# Mutating an antibody against Naesvirus Gp41

The target is Gp41 from Naesvirus: MSRFRTVEVAMKGSQRTDGQKCYAVCFAGNEPLEVRVKQPRGWYTLWLQGEPFKNRIAMDAIKAARAA

The starting antibody Fv, numbered sequentially along each chain: VH: QVQLQQPGAELVMPGASVKLSCKASGYTFTGYYIHWVKQRPGEGLEWIGEISFGSGKTNDNQKFKGKATLTVDKSSSTAYMQLSSLTSEDSAVYYCARSRPGISKSTPIEYWGQGTSVTVSS VL: DIQMTQSPSSLSASLGGKVTITCKASQDLRYRLAWYQHKPGKGPRLLIHYAAILEPGIPSRFSGSGSGRDYSFSISNLEPVDIATYYCLQSRTGFTFGAGTKLELK

The two are predicted to dock like this:
Amino acid sequence: MSRFRTVEVAMKGSQRTDGQKCYAVCFAGNEPLEVRVKQPRGWYTLWLQGEPFKNRIAMDAIKAARAA
Amino acid sequence: QVQLQQPGAELVMPGASVKLSCKASGYTFTGYYIHWVKQRPGEGLEWIGEISFGSGKTNDNQKFKGKATLTVDKSSSTAYMQLSSLTSEDSAVYYCARSRPGISKSTPIEYWGQGTSVTVSS
Amino acid sequence: DIQMTQSPSSLSASLGGKVTITCKASQDLRYRLAWYQHKPGKGPRLLIHYAAILEPGIPSRFSGSGSGRDYSFSISNLEPVDIATYYCLQSRTGFTFGAGTKLELK
């Protein structure tokens, strides 16, 4: 079984008025499984593996998490 | 803090109906689903259905068609399940639960109420 | 309809030990499987979603794995607080719980 880990990254959000937001990218080995964004009352899931990307922010979060 | 508040117990007569409530408190986000789950004494968990808190759209387990009706009242942040034509087989604990909000339709059922114990007297 | 076969139905294990519970689906779930802990008098608690993603606040002694139709859940370093019934839940097509596994300590 591949090792599971979560990498948190800070990035500007998708709205033009957004400041920095905290994203978490969960991996199995090198394979991303989930991207989520922290909101005031909990986490919001942006993407799960096997689904098409709905916007660019989830892809950017994965890229940032790999570079971290 | 998000809480799902359910009444503790309901004692009802056979043949009657009961409407169970599930009140969300704290932050409410219209992008999530409320699920309902049944557990009879000594048995496992059984999924009844889900309802979108925003649109009112439902997805129901066919086994409960005609038995359970799911609704929401957005103004009070409350989801409801009405059980009709009650029999002793409907005596169970009924949980409501909330999925994690998200763009993805595959988000997990993440937060649960404490359950309502329904007893159908014979 | 997706059928779920959860094994075993009950377990007895020692403190500090390790247990493994399995769920087999009648169809490929594409990782859409979660694990729940359920104690009497409380609502179920989500431990793991998407086969292996540990929920925030859940100890790392809980783990999940699997793909396709075959999924496993393990608890290492068992503690008295782990006495509970554990359920898998598929979410690929509708929602179906496994029958549950009651965990007891020796």

All structures and binding outcomes here are computed predictions, and none has been measured in an experiment.

Step 1. Heavy-chain S106A + light-chain Y31G ranks worse than the starting design. The pair removes a hydroxyl from CDR-H3 and an aromatic ring from CDR-L1. Neither design settles into a reliable position on the target, so contacts cannot explain the difference. The starting design stays.

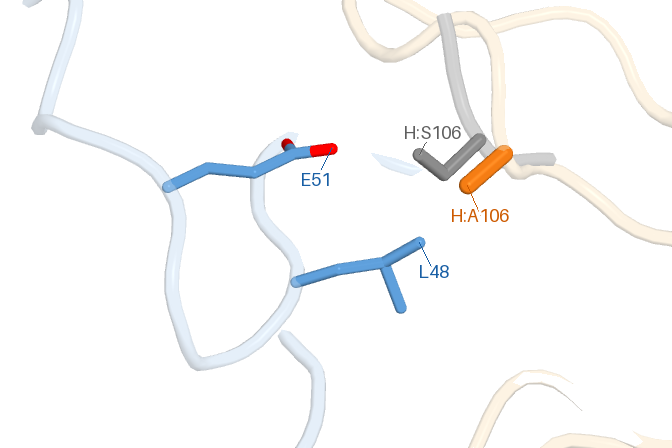
Heavy-chain S106A near target L48 and E51, with the old side chain in gray, the new one in orange and target residues in blue. Dashes in these pictures mark polar contacts in a single prediction; the text goes by what most predictions agree on, which may be fewer bonds.

Step 2. Light-chain I53G comes out ahead in the prediction and is kept. The antibody now docks in a credible position, with this CDR-L2 glycine just grazing target F4. Glycine has no side chain to offer, so the gain probably comes from removing bulk or freeing the backbone.

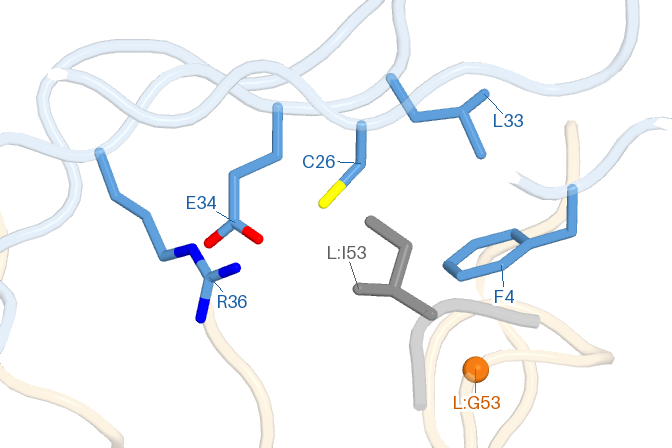
Light-chain I53G with target F4, C26, L33, E34 and R36.

Step 3. Heavy-chain P101D + S104K ranks far worse than the best design so far and is dropped. Both positions lie in CDR-H3, where P101 makes a backbone-to-backbone hydrogen bond with target T45, and S104 rests against target L48 and hydrogen-bonds to target E51. With the two charged replacements, no dependable binding position emerges. This step cannot say which is responsible.

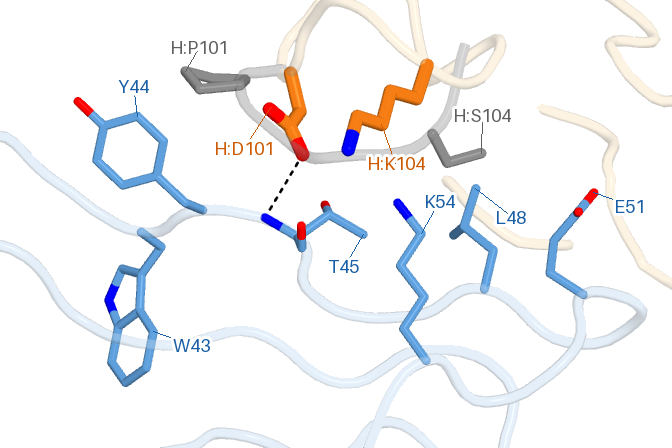
Heavy-chain P101D + S104K with target W43, Y44, T45, L48 and E51.

Step 4. Heavy-chain S104K + T107L is predicted to be helpful, and both mutations are carried forward. Threonine 107 touches target T45, while leucine reaches target L48 as well, a good match of nonpolar side chains. K104 gives up the serine's contacts and finds no lasting partner, but neighboring heavy-chain K105 gains packing and a salt bridge with target E51. Heavy-chain I103 loses its packing against target Y44. The leucine is a plausible source of the gain, though it is not tested alone.

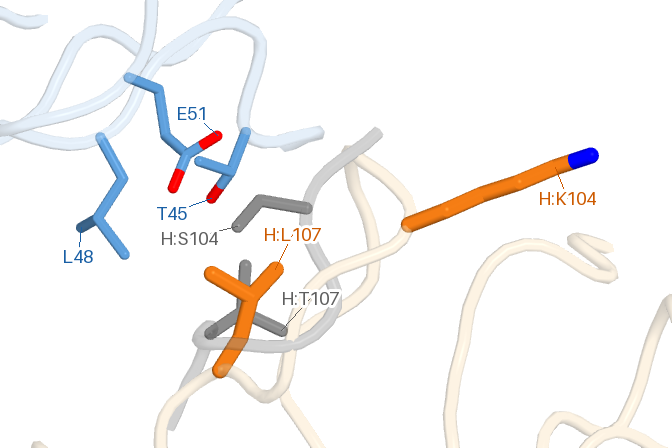
Heavy-chain S104K + T107L with target T45, L48 and E51.

Step 5. Heavy-chain P101D alone falls far behind in the prediction and is discarded. The proline's backbone bond to target T45 gives way to an uncertain placement of the whole antibody, so this mutation could account for step 3 by itself. Aspartate has the same backbone carbonyl, which suggests that the trouble is its charge or the loss of the ring that constrains the loop.

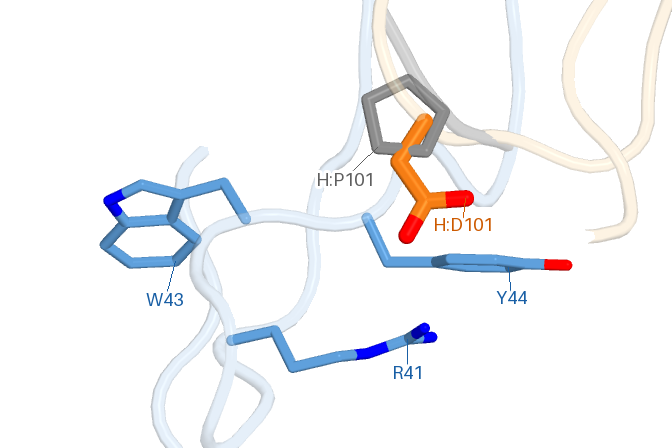
Heavy-chain P101D with target R41, W43 and Y44.

Step 6. Heavy-chain I103G + K104S ranks better and becomes the best design so far. I103 has a backbone bond to target T45 and packs against target L46, W47 and L48, whereas glycine only brushes target Y44 and T45. The restored S104 regains target L48 and its hydrogen bond to target E51, while heavy-chain K105 lets go of E51. Heavy-chain P101 adds hydrogen bonding to target T45, and heavy-chain F29 meets target R41. Losing a large hydrophobic side chain may be affordable because the loop seats better, but the two mutations cannot be credited separately.

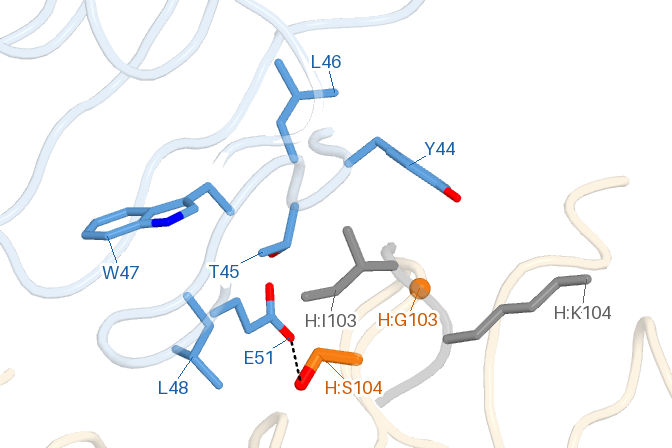
Heavy-chain I103G + K104S with target Y44, T45, L46, W47, L48 and E51.

Step 7. Heavy-chain P101D, made in this updated loop, is predicted to be very harmful and is not kept. The proline's hydrogen bonding to target T45 again gives way to a complex with no reliable arrangement. The changes at heavy-chain 103 and 104 do not make aspartate acceptable.

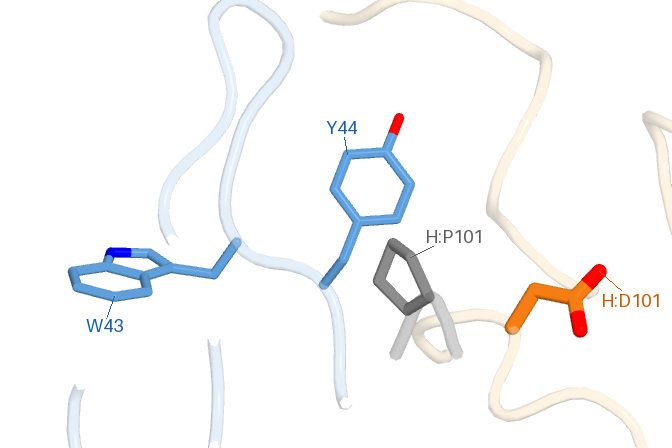
Heavy-chain P101D with target W43 and Y44.

Step 8. Heavy-chain P101S ranks far worse, so proline stays. Serine is small and uncharged, yet it too leaves the antibody without a clear docking position. Charge alone therefore cannot explain the results here. More likely, proline's ring holds the backbone in the shape needed to pair with the target strand at T45.

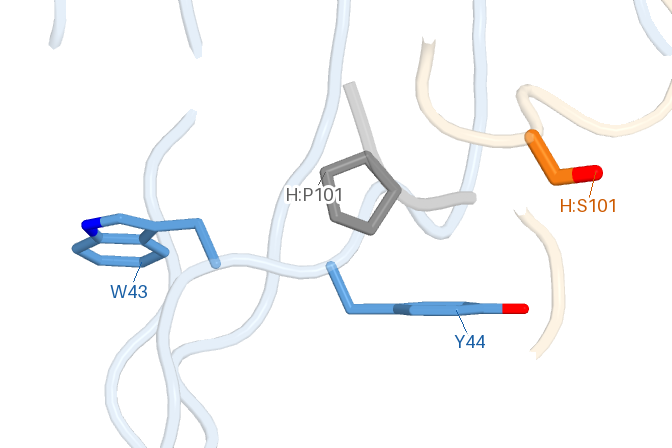
Heavy-chain P101S, laid onto the earlier design's pose, with target W43 and Y44.

Step 9. Heavy-chain P101D + S104K comes out far behind the best design so far and is set aside. It alters both the residue bonded to target T45 and the serine that contacts target L48 and E51, and no trustworthy complex results. Since P101D does this alone, little is learned about the lysine.

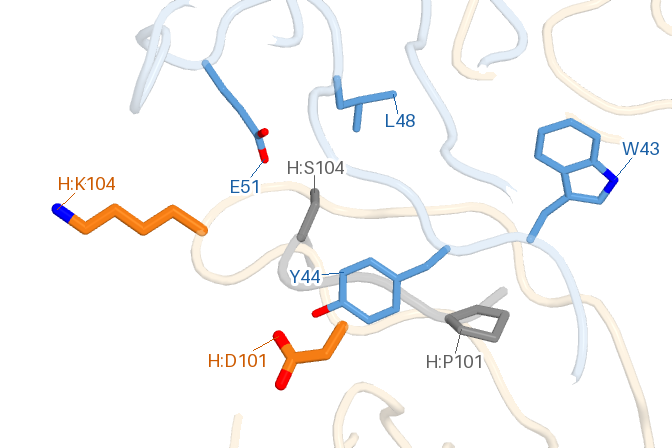
Heavy-chain P101D + S104K, laid onto the earlier design's pose, with target W43, Y44, L48 and E51.

Step 10. Heavy-chain S99N is predicted to be harmful and is dropped. Neither residue at this CDR-H3 position keeps in contact with the target, but the surroundings shift. Heavy-chain R100 stops packing against target E34, and heavy-chain P101 loses part of its bonding to target T45, while heavy-chain G103 gains a backbone bond there. Heavy-chain Y27 replaces F29 against target R41. The larger side chain may act indirectly, by reshaping the loop.

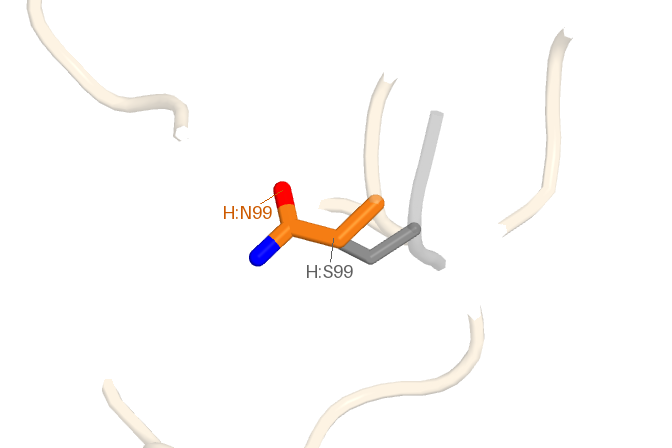
Close-up of heavy-chain S99N, with no target residue near enough to be drawn.

Step 11. Light-chain G53N ranks far worse, and glycine is retained. Asparagine grazes target C26 as well as F4. Light-chain Y31 gains packing on target F4, and heavy-chain Y27 on target R41, but light-chain Y50 comes off target C26 and heavy-chain R100 loses its packing on target E34. Glycine has now outranked both a nonpolar and a polar residue here, suggesting that the site needs room or backbone freedom.

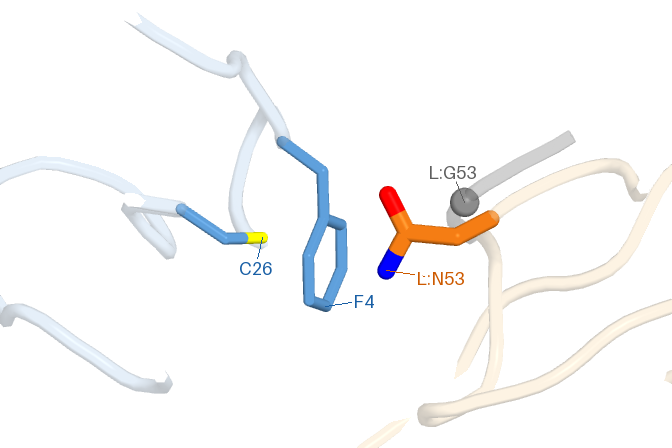
Light-chain G53N with target F4 and C26.

Step 12. Light-chain A52N lands far behind in the prediction and is rejected. This CDR-L2 alanine sets its methyl group against target F4, whereas asparagine only skims target S2 and F4. The packing of light-chain Y50 on target C26 and of heavy-chain R100 on target E34 is lost, though heavy-chain T28 gains a backbone hydrogen bond to target R41. A larger, polar amide seems a poor fit against the phenyl ring.

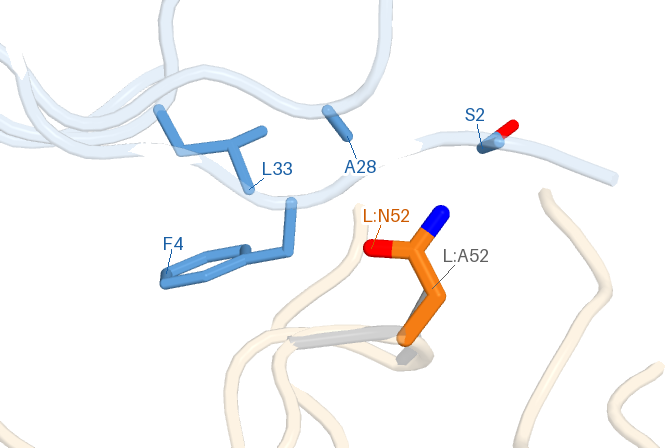
Light-chain A52N, with the old binder laid onto the new pose, near target S2, F4, A28 and L33.

Step 13. Heavy-chain G103Q + light-chain R30N ranks worse and is not adopted. Both positions gain contact: glutamine packs against target Y44, and the CDR-L1 asparagine hydrogen-bonds to target Q49, where the old residues hardly touch. However, heavy-chain F29 and R100 lose their packing on target R41 and E34, and heavy-chain P101 loses some bonding to target T45. These losses may outweigh the local gains, though neither mutation can be singled out.

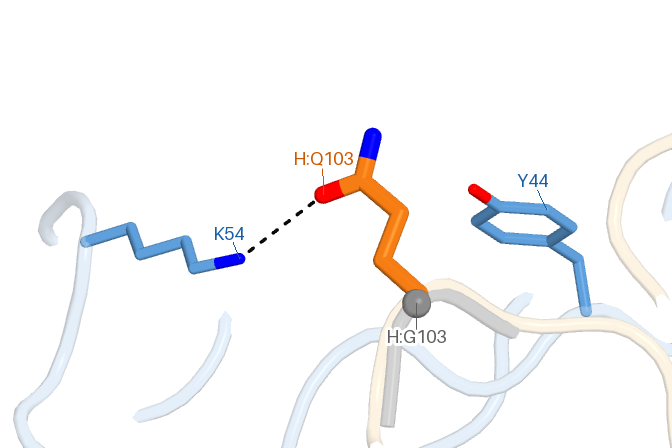
Heavy-chain G103Q with target Y44 and K54.

Step 14. Heavy-chain S106W comes out ahead in the prediction and joins the best design so far. Despite its size, tryptophan makes only glancing contact with target L48, just as serine does. The new contacts belong to light-chain R30, which gains a salt bridge with target E31 and a backbone hydrogen bond to target Q49. The ring may influence how the loops sit, but its own contacts do not explain the gain.

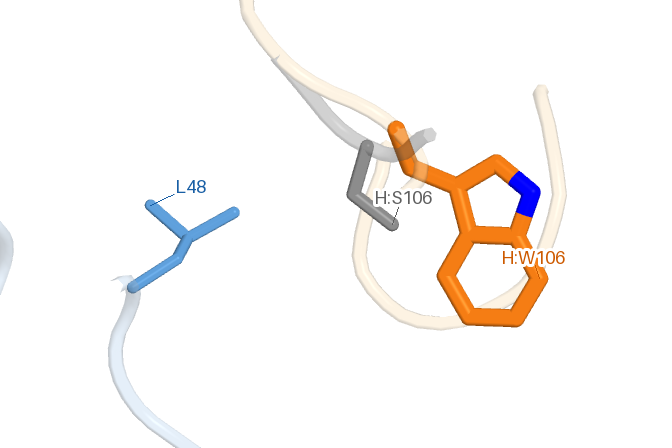
Heavy-chain S106W with target L48.

Step 15. Heavy-chain G31I + light-chain R32L is predicted to be very harmful and is discarded. In CDR-H1, isoleucine packs against target Y44, which glycine only grazes. In CDR-L1, arginine lies against target L48 and hydrogen-bonds to the backbone of target Q49, while the shorter, nonpolar leucine holds no stable contact. Light-chain R30 also loses its packing on target Q49, as does heavy-chain R100 on target E34. Removing R32 is the likelier cause, although the pair is not separated.

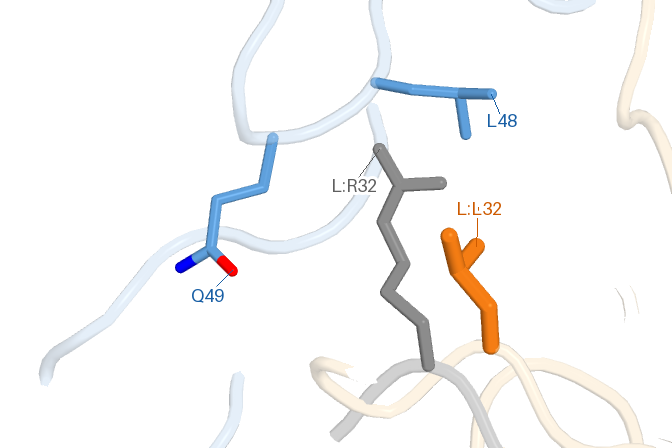
Light-chain R32L with target L48 and Q49.

Step 16. Heavy-chain P101D + light-chain G94D ranks far worse and is dropped. The proline bonds to target T45, while the CDR-L3 glycine has no regular target partner. The mutant cannot be placed with confidence, as with P101D alone, so the effect of G94D remains unknown.

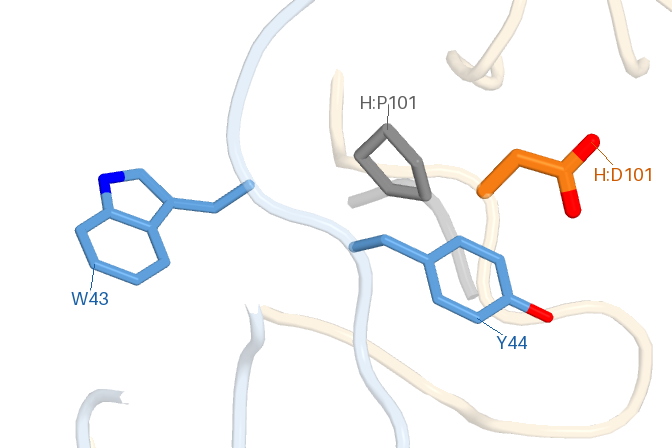
Heavy-chain P101D with target W43 and Y44.

Step 17. Heavy-chain G31D + P101D comes out far behind in the prediction and is not kept. The glycine's light touch on target Y44 and the proline's bonding to target T45 give way to an unresolved complex. The proline's removal is enough to explain this, leaving G31D unjudged.

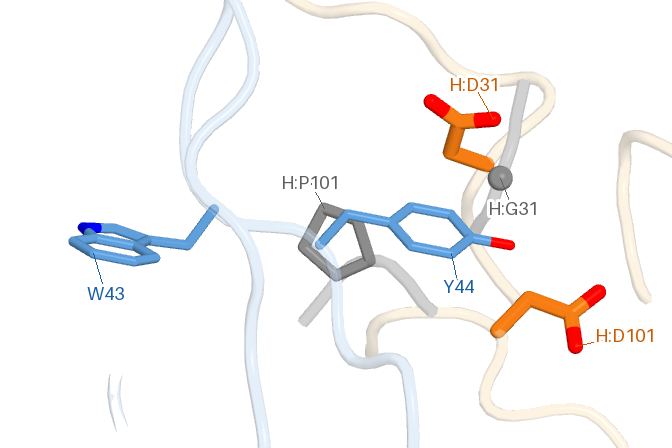
Heavy-chain G31D + P101D, laid onto the earlier design's pose, with target W43 and Y44.

The best design overall is the one from step 14, carrying heavy-chain I103G + S106W + T107L and light-chain I53G. It ranks far better than the start, and its interface is predicted with moderate confidence.

Its sequence is: VH: QVQLQQPGAELVMPGASVKLSCKASGYTFTGYYIHWVKQRPGEGLEWIGEISFGSGKTNDNQKFKGKATLTVDKSSSTAYMQLSSLTSEDSAVYYCARSRPGGSKWLPIEYWGQGTSVTVSS VL: DIQMTQSPSSLSASLGGKVTITCKASQDLRYRLAWYQHKPGKGPRLLIHYAAGLEPGIPSRFSGSGSGRDYSFSISNLEPVDIATYYCLQSRTGFTFGAGTKLELK

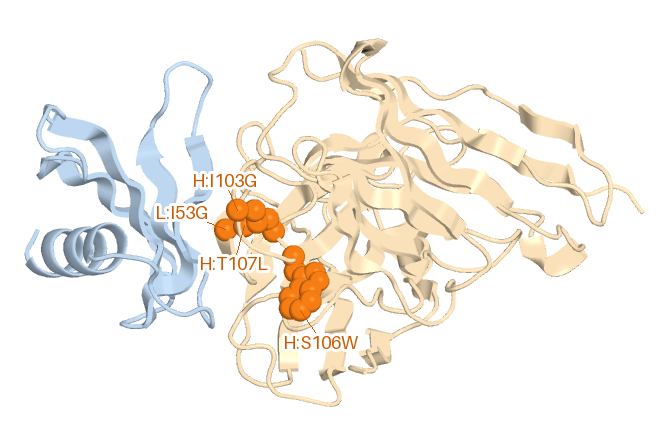
The whole final complex, with the target in pale blue, the antibody in pale orange and side chains that differ from the start as orange spheres.

Against Gp41, the predictions favor a CDR-H3 that binds through its backbone along the target strand at Y44 and T45. Heavy-chain 101 needs proline, which bonds to T45, and glycine at heavy-chain 103 bonds to Y44. A nonpolar leucine at heavy-chain 107 covers target T45 and L48, while a small polar serine at 104 reaches target L48 and E51. These last three residues all appear in favored combinations and are not tested singly. Tryptophan at heavy-chain 106 helps for reasons that remain unclear.

The favored design also meets the target's polar groups with arginines. Heavy-chain R100 forms a salt bridge with target E34, despite the like charge of target R36 nearby. Light-chain R30 pairs with target E31 and contacts Q49, and light-chain R32 spans target L48 and the Q49 backbone. Aromatic rings cover the nonpolar strand surface, with light-chain Y31 on target A28 and L33, and light-chain Y50 on target C26, L33 and L48 while hydrogen-bonding to E34. These roles rest mainly on the modelled contacts. Beside target F4, small residues are preferred: alanine at light-chain 52 and glycine at 53.

The predictions argue against replacing heavy-chain P101, against asparagine at heavy-chain 99 or light-chain 52 and 53, and, less directly, against removing light-chain R32. They also disfavor gaining a local contact at the expense of established ones, particularly the packing of heavy-chain R100 on target E34, which many of the lower-ranked designs lose.